The target is an aspartate/homoserine dehydrogenase NAD-binding domain-containing protein from Thioalkalivibrio.

Target sequence: MAIQIAIVGLGRVGGRFLELLLDSDTPGMEISAVSEQGDTDGRKLAQARGIPVESVEEILARGDQVDVVYDLTGQAEVRQRLREGMQRGGNCHTVVAPEVMAHLTWSLLTHEAPPDVHANMGY

Starting nanobody binder, numbered sequentially: QVQLQESGGGLVQAGGSLRLSCAASGSISDFVFTGWYRQAPGKQRELLASISINGNKYYADSVKDRFTISRDNAKNTVYLQINSLKPEDTAVYYCNSYQSAGPTEYDDYWGQGTQVTVSS

Computed backbone of the complex, before any changes:
Amino acid sequence: MAIQIAIVGLGRVGGRFLELLLDSDTPGMEISAVSEQGDTDGRKLAQARGIPVESVEEILARGDQVDVVYDLTGQAEVRQRLREGMQRGGNCHTVVAPEVMAHLTWSLLTHEAPPDVHANMGY
Amino acid sequence: QVQLQESGGGLVQAGGSLRLSCAASGSISDFVFTGWYRQAPGKQRELLASISINGNKYYADSVKDRFTISRDNAKNTVYLQINSLKPEDTAVYYCNSYQSAGPTEYDDYWGQGTQVTVSS
């Protein structure tokens, strides 16, 4: 059974992360849906690969069918929408992964040092 | 602006049943989640059941064998069937809808509540 992943935010970072995951061709994971409001390269890539482009709320409505949501928006209001929506749906399963987890995933897949995670952790 | 109206509460003996209704002024097919909550005096409001825009249902462990959530999109109404009632189910029952209001705002609407009282 594949790990179901959603990605919220397909700007420069999120688009590159999507590309990385698709190029990895790793069995055992699938991208269920992505969310991006703008006409970014990442959104176009998702559409070209037949990945559903959904709102944050549509992703939330999938419930525990999504294992991990990468929040790559850097926006506090998106983080709050994810938290509140999971509470309203009673979702105790889905993990919200912040940008630092995407950087860790990136490093594991590419064997490159992670980007500057200290800028995102407020040190 | 969505308005929610609960009905169907009342006094019932232990072991009895009620069907609560939540009528919405707008289309419930657009709500990401519609949920039933309850709050007993001195306690926190707790989520009992939720139904998503996709029809997925959630039940709290304390009620999942006794409560059933459903919706009727044609009537813009969400129901909660509450069976095998116990005195500890005595509370005010609230309906809630959750949906995105836009880029920076939430839509989190609550009804006024309906009282359920279960006598032993």

All structures and outcomes are computational predictions rather than measurements.

## Step 1: N56R + D107Y

The N56R + D107Y variant is predicted to bind far less tightly than the starting design, which remains the incumbent. The binder's Asn56, in CDR2, hydrogen-bonds to the backbone of target Ala61, while Asp107 in CDR3 has no stable partner. The variant has no reliable docked position, so the contacts cannot show which mutation is responsible.

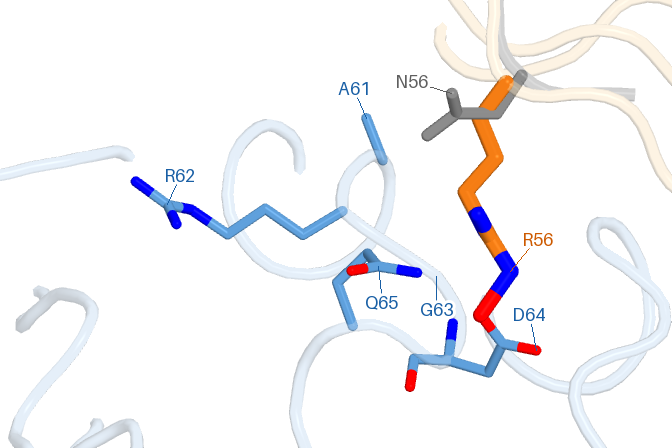
N56R near target Ala61, Arg62 and Gln65, with the old side chain gray, the new one orange and target residues blue. Here and below, any dashes link polar atoms that lie close in one sampled model; the text counts only contacts that most of the models share.

## Step 2: V32F + I53Y + S100Q

With V32F + I53Y + S100Q, the binder is expected to bind much less readily. Its Val32 (CDR1) and Ser100 (CDR3) both rest against target Glu57, and Ile53 (CDR2) grazes Ala61. All the replacements are larger and may crowd this helix, although no dependable complex emerges to confirm it.

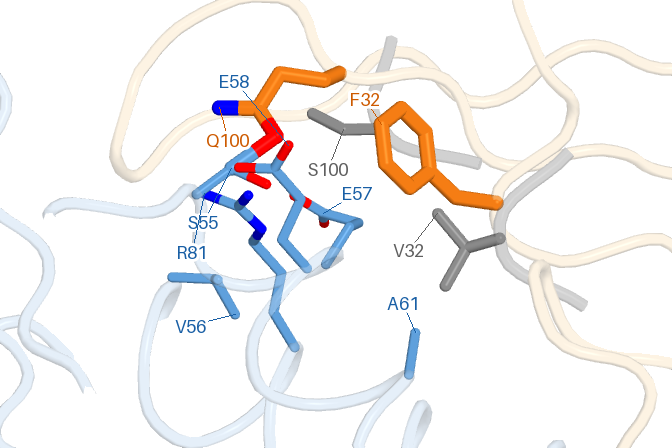
V32F and S100Q around target Glu57, Ala61 and Arg81.

## Step 3: N54G + Y58I

The predicted effect of N54G + Y58I is much weaker binding. In CDR2, Asn54 hydrogen-bonds to the target's Ala61 backbone, and Tyr58 lies over target Gly89 and Gly90. Glycine removes the amide and may loosen the loop, while isoleucine substitutes a branched side chain for the ring. The variant's placement is too uncertain to separate these effects.

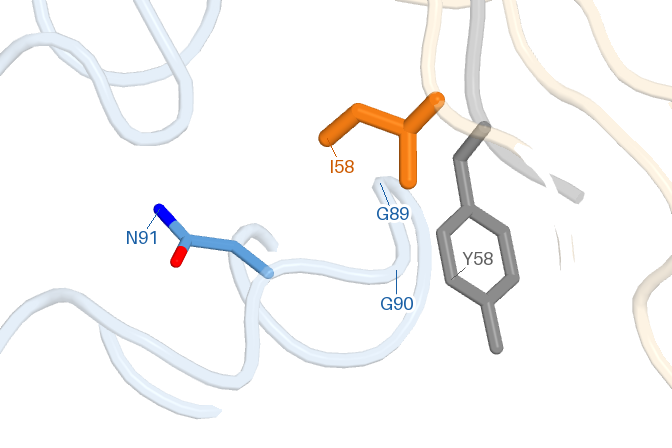
Y58I beside target Gly89, Gly90 and Asn91.

## Step 4: I53S + Y98E + D107E

Modelling estimates that I53S + Y98E + D107E sharply diminishes binding, leaving no credible binding mode. The binder's Ile53 and Asp107 contribute little direct contact, but its CDR3 Tyr98 lies against target Glu84, Gly85 and Arg88 and hydrogen-bonds to the Arg81 backbone. Glutamate there gives up the aromatic surface and may be repelled by Glu84.

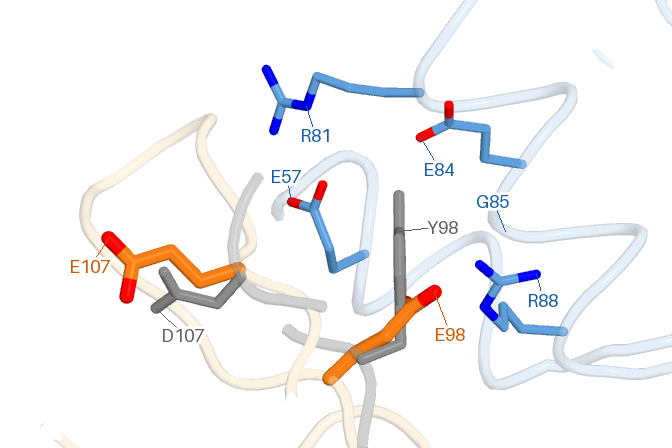
Y98E and D107E overlaid on the earlier design's pose, near target Arg81, Glu84 and Arg88.

## Step 5: F33Y + S50Q + N56D

In the prediction, F33Y + S50Q + N56D appears to compromise binding severely, and docking becomes unreliable. The binder's Phe33, in CDR1, sits against target Leu60, Gly85, Arg88 and Gly89, where an added hydroxyl may lack room or a partner. Its Ser50 and Asn56 hydrogen-bond to the backbones of target Arg88 and Ala61. Glutamine may be too long for the former bond, and aspartate cannot donate to a carbonyl.

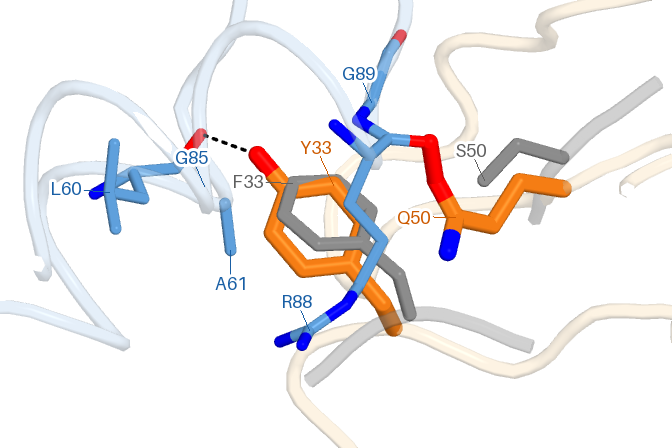
F33Y and S50Q near target Leu60, Gly85, Arg88 and Gly89.

## Step 6: F33Y + S50A + Y98E

The F33Y + S50A + Y98E mutant is classed as strongly reducing predicted affinity. The binder's Phe33, Ser50 and Tyr98 all contact target Arg88, and alanine lacks the hydroxyl that bonds to its backbone. Disturbing them together plausibly undoes this patch, though the variant yields no trustworthy contacts.

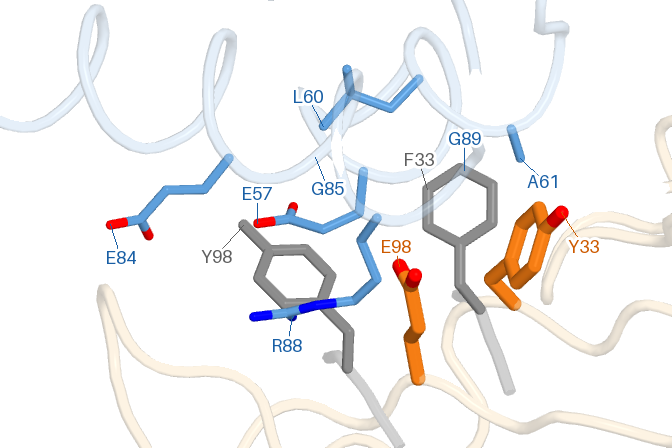
Y98E and F33Y near target Leu60, Glu84, Gly85 and Arg88.

## Step 7: S50Y + S52G + N56D

The complex with S50Y + S52G + N56D is predicted to be far weaker than the incumbent's, with no settled orientation. The binder's Ser50 lies close to the target's Arg88 backbone, probably leaving little space for tyrosine. Meanwhile, Gly52 loses the side chain that touches target Ala61, and Asp56 replaces the amide bonded to that residue.

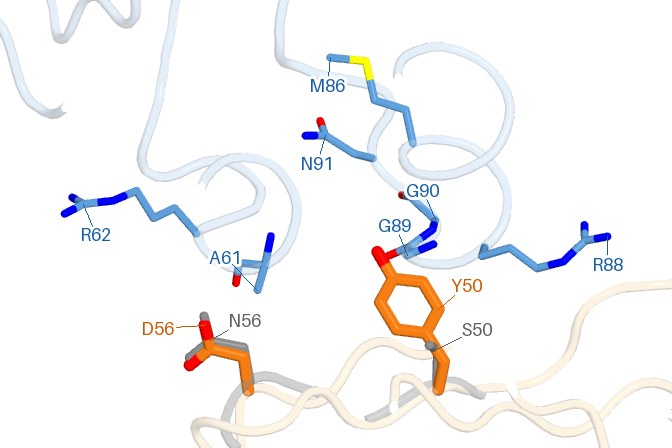
S50Y and N56D overlaid on the earlier design's pose, near target Ala61, Arg88 and Gly89.

## Step 8: N56R + P103A

Carrying N56R + P103A, the binder is expected to bind more readily and becomes the incumbent. Its Arg56 trades the Ala61 bond for hydrogen bonds to the target's Arg62 backbone and Gln65, and lies against both residues. Position 103, in CDR3, only brushes target Glu77 before and after.

Arginine's longer reach into the loop beyond the helix is a plausible explanation, though removing proline may also relax CDR3. N56R was present in step 1 too, so its companion mutation evidently matters.

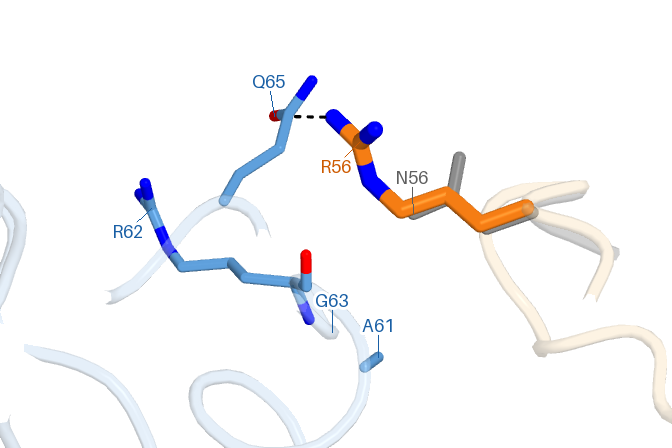
N56R beside target Ala61, Arg62, Gly63 and Gln65.

## Step 9: Y58L + Q99R

The predicted effect of Y58L + Q99R is stronger binding, and both mutations are carried forward. The binder's Leu58 contacts target Asp64 and Asn91 instead of the glycines that Tyr58 covered, while CDR3 position 99 still has no lasting contact. Nearby, binder Ser50 shifts its backbone hydrogen bond from target Arg88 to Gly89, Ser52 gains one to Ala61, and Tyr98 loses touch with Gly85.

In this design, Arg56 forms a salt bridge with target Asp64. The smaller leucine may let CDR2 settle differently, but a contribution from Arg99 cannot be excluded.

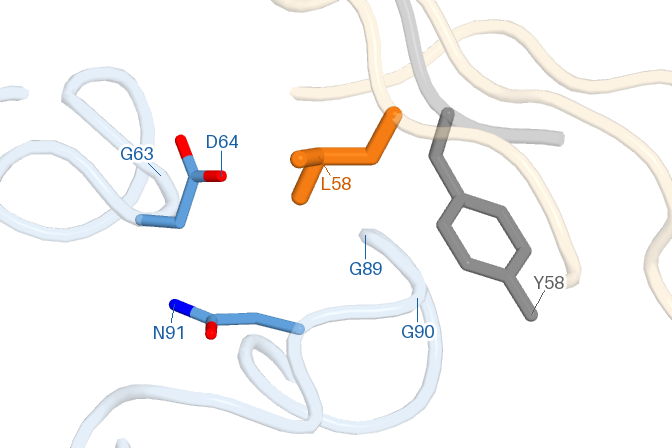
Y58L among target Asp64, Gly89, Gly90 and Asn91.

## Step 10: R56N + L58Y + A103P

Modelling estimates that R56N + L58Y + A103P greatly diminishes binding. These reversions return the binder's Asn56 to the target's Ala61 backbone and Tyr58 to Gly89 and Gly90, giving up the Asp64 salt bridge and the contacts with Gln65 and Asn91. Pro103 only skims target Glu77 and Arg81, whereas Ala103 rests on Glu77, and Ser50 no longer packs against Gly89. Since Arg99 remains, it appears insufficient by itself to sustain the gains.

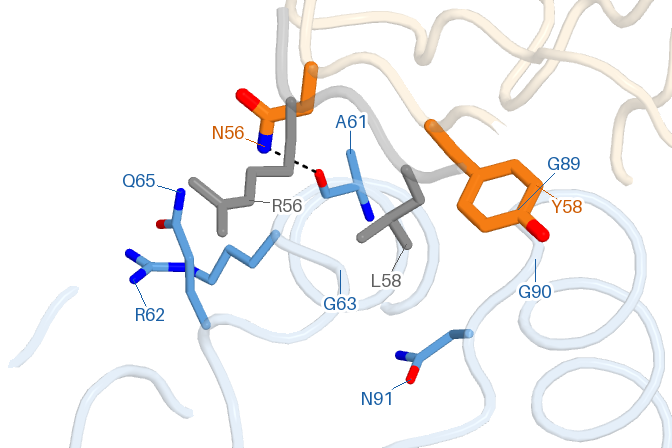
R56N and L58Y near target Ala61, Gln65, Gly89 and Asn91.

## Step 11: F33Y + Y98E

In the prediction, F33Y + Y98E appears to compromise binding heavily, and no convincing complex forms. The incumbent's Phe33 covers target Leu60, Gly85, Arg88 and Gly89, and its Tyr98 lies against Glu84 and Arg88. Ser50 is untouched here, unlike in step 6, suggesting that changing the aromatic pair is enough to disrupt the interface.

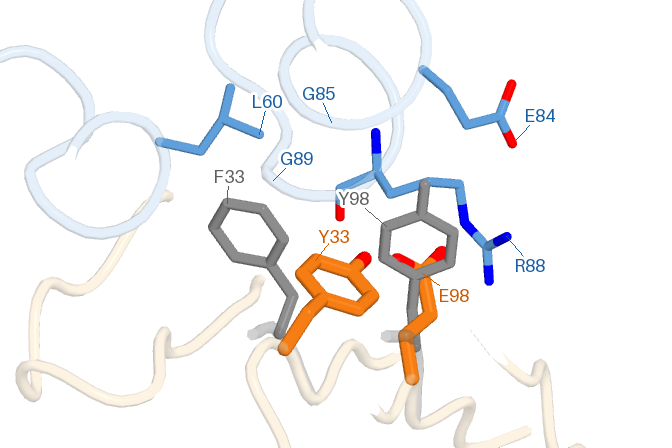
F33Y and Y98E overlaid on the earlier design's pose, near target Leu60, Glu84 and Arg88.

## Step 12: V32H + A103W

The V32H + A103W mutant falls well below the incumbent in predicted affinity. The binder's Val32 and Ala103 present small side chains to target Glu57 and Glu77, respectively. Rings may be too bulky at either site, echoing V32F in step 2, but the variant's position is too doubtful to locate a clash.

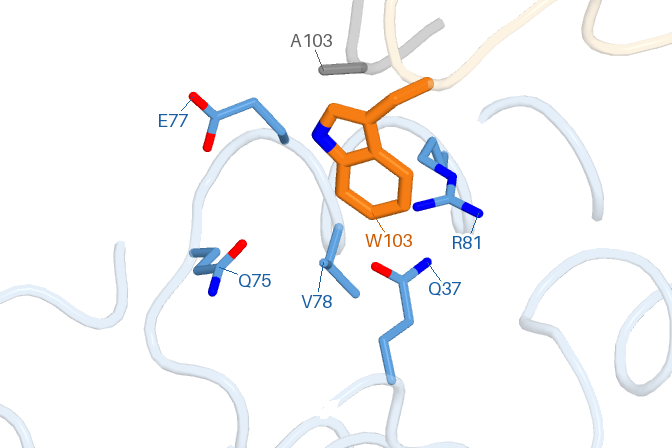
A103W overlaid on the earlier design's pose, near target Gln75, Glu77 and Arg81.

## Step 13: R56N + Y98E + A101E

The R56N + Y98E + A101E variant is predicted to bind far less tightly, with no reliable docking. It removes the binder's salt bridge to target Asp64 and the ring lying on Glu84 and Arg88. Ala101 has no persistent contact, but the new CDR3 glutamates add negative charge near a surface that already carries several acidic residues.

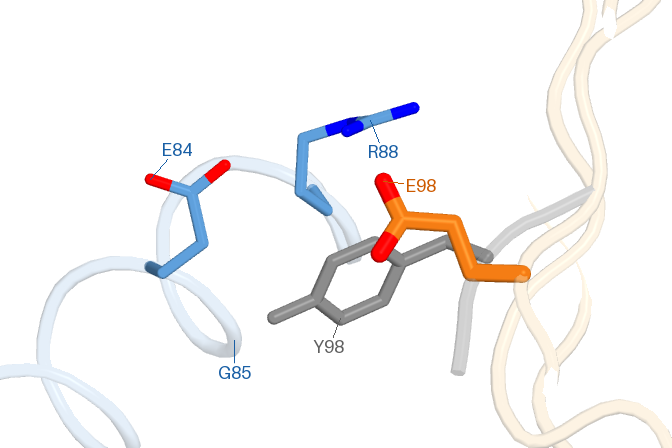
Y98E overlaid on the earlier design's pose, beside target Glu84, Gly85 and Arg88.

## Step 14: D30N + T34N + E105A

With D30N + T34N + E105A, the binder is expected to bind more readily, making it the new incumbent. Positions 30 and 34 in CDR1 and 105 in CDR3 have no stable target contact before or after, so contacts do not explain the gain. Removing negative charge might ease repulsion from the target's glutamates, or the loops may be better supported.

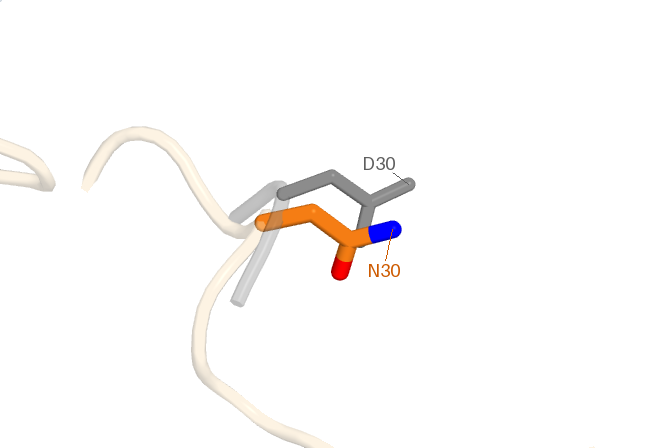
D30N, with no target residue close enough to be drawn.

## Step 15: A103V + T104H

The computed effect of A103V + T104H is essentially unchanged binding, so the incumbent stays. Its Ala103 lightly touches target Glu77 and Arg81, and Thr104 rests on Glu77. Neither replacement keeps a steady contact, and binder Ser100 loses its hydrogen bond to target Glu57. These contacts therefore seem dispensable, or their loss is offset.

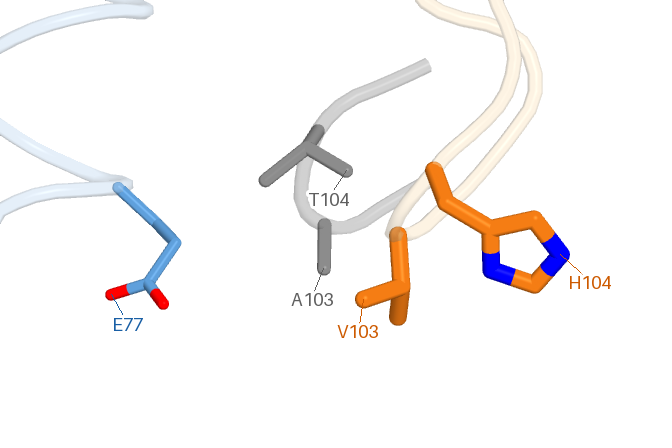
A103V and T104H near target Glu77.

## Step 16: F33Q + Y106E

Modelling estimates that F33Q + Y106E markedly diminishes binding, leaving no dependable pose. Glutamine puts a polar, flexible chain where the binder's Phe33 covers target Leu60 and the nearby helical glycines. In CDR3, Tyr106 rests on target Glu84, so glutamate would bring like charges together. Either change could account for the loss.

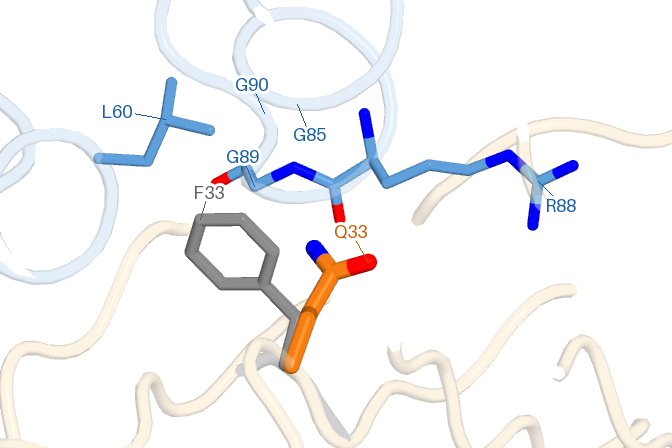
F33Q overlaid on the earlier design's pose, near target Leu60, Gly85, Arg88 and Gly89.

## Step 17: S52Y + S100G

In the prediction, S52Y + S100G appears to compromise binding severely, and the variant cannot be placed with confidence. The binder's Ser52 fits against target Ala61 and bonds to its backbone, a close approach that tyrosine probably cannot match. Gly100 removes the hydroxyl facing target Glu57, although step 15 suggests that this hydrogen bond is not essential.

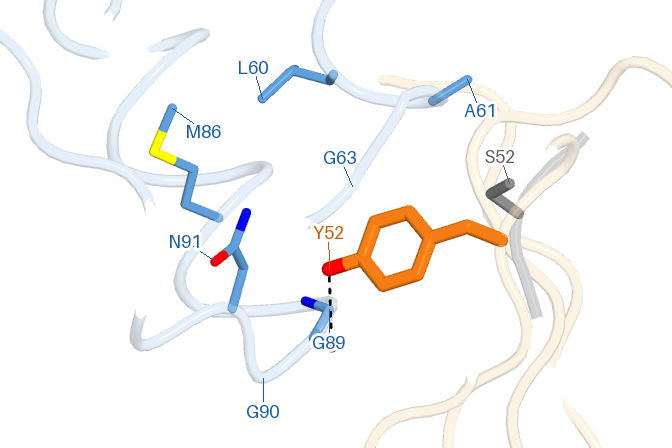
S52Y near target Leu60, Ala61, Gly63 and Asn91.

## What the predictions favor

The best design is the incumbent from step 14, carrying D30N + T34N + N56R + Y58L + Q99R + P103A + E105A. It is predicted to bind far better than the starting nanobody, with a confidently modelled interface.

Final sequence: QVQLQESGGGLVQAGGSLRLSCAASGSISNFVFNGWYRQAPGKQRELLASISINGRKLYADSVKDRFTISRDNAKNTVYLQINSLKPEDTAVYYCNSYRSAGATAYDDYWGQGTQVTVSS

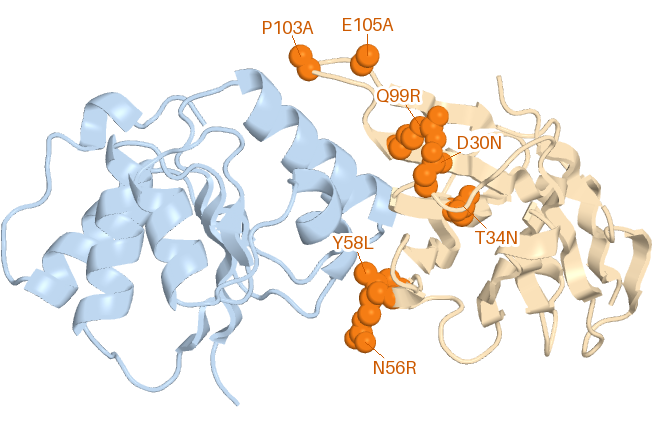
The whole final complex, with the target pale blue, the binder pale orange and side chains that differ from the start as orange spheres.

The predictions favor an aromatic center on the binder: Phe33 against target Leu60, Gly85, Arg88 and Gly89, Tyr98 against Glu84 and Arg88, and Tyr106 against Glu84. Binder Asp108 complements these with a salt bridge to Arg88.

In CDR2, they favor small hydrogen-bonding side chains, with Ser50 at the target's Gly89 backbone and Ser52 and Asn54 at Ala61. Beside these, a long, positive Arg56 reaches target Asp64 and Gln65, and an aliphatic Leu58 meets Asp64 and Asn91. Compact residues suit binder positions 32 and 100, facing target Glu57, while positions 103 and 104 tolerate moderate change.

The changes to avoid are replacing Phe33 or Tyr98, putting rings at binder positions 32, 50 or 52, and adding acidic residues near the target's Asp64 or Glu84. Every step combines mutations, so these preferences are inferred from groups of changes rather than isolated effects.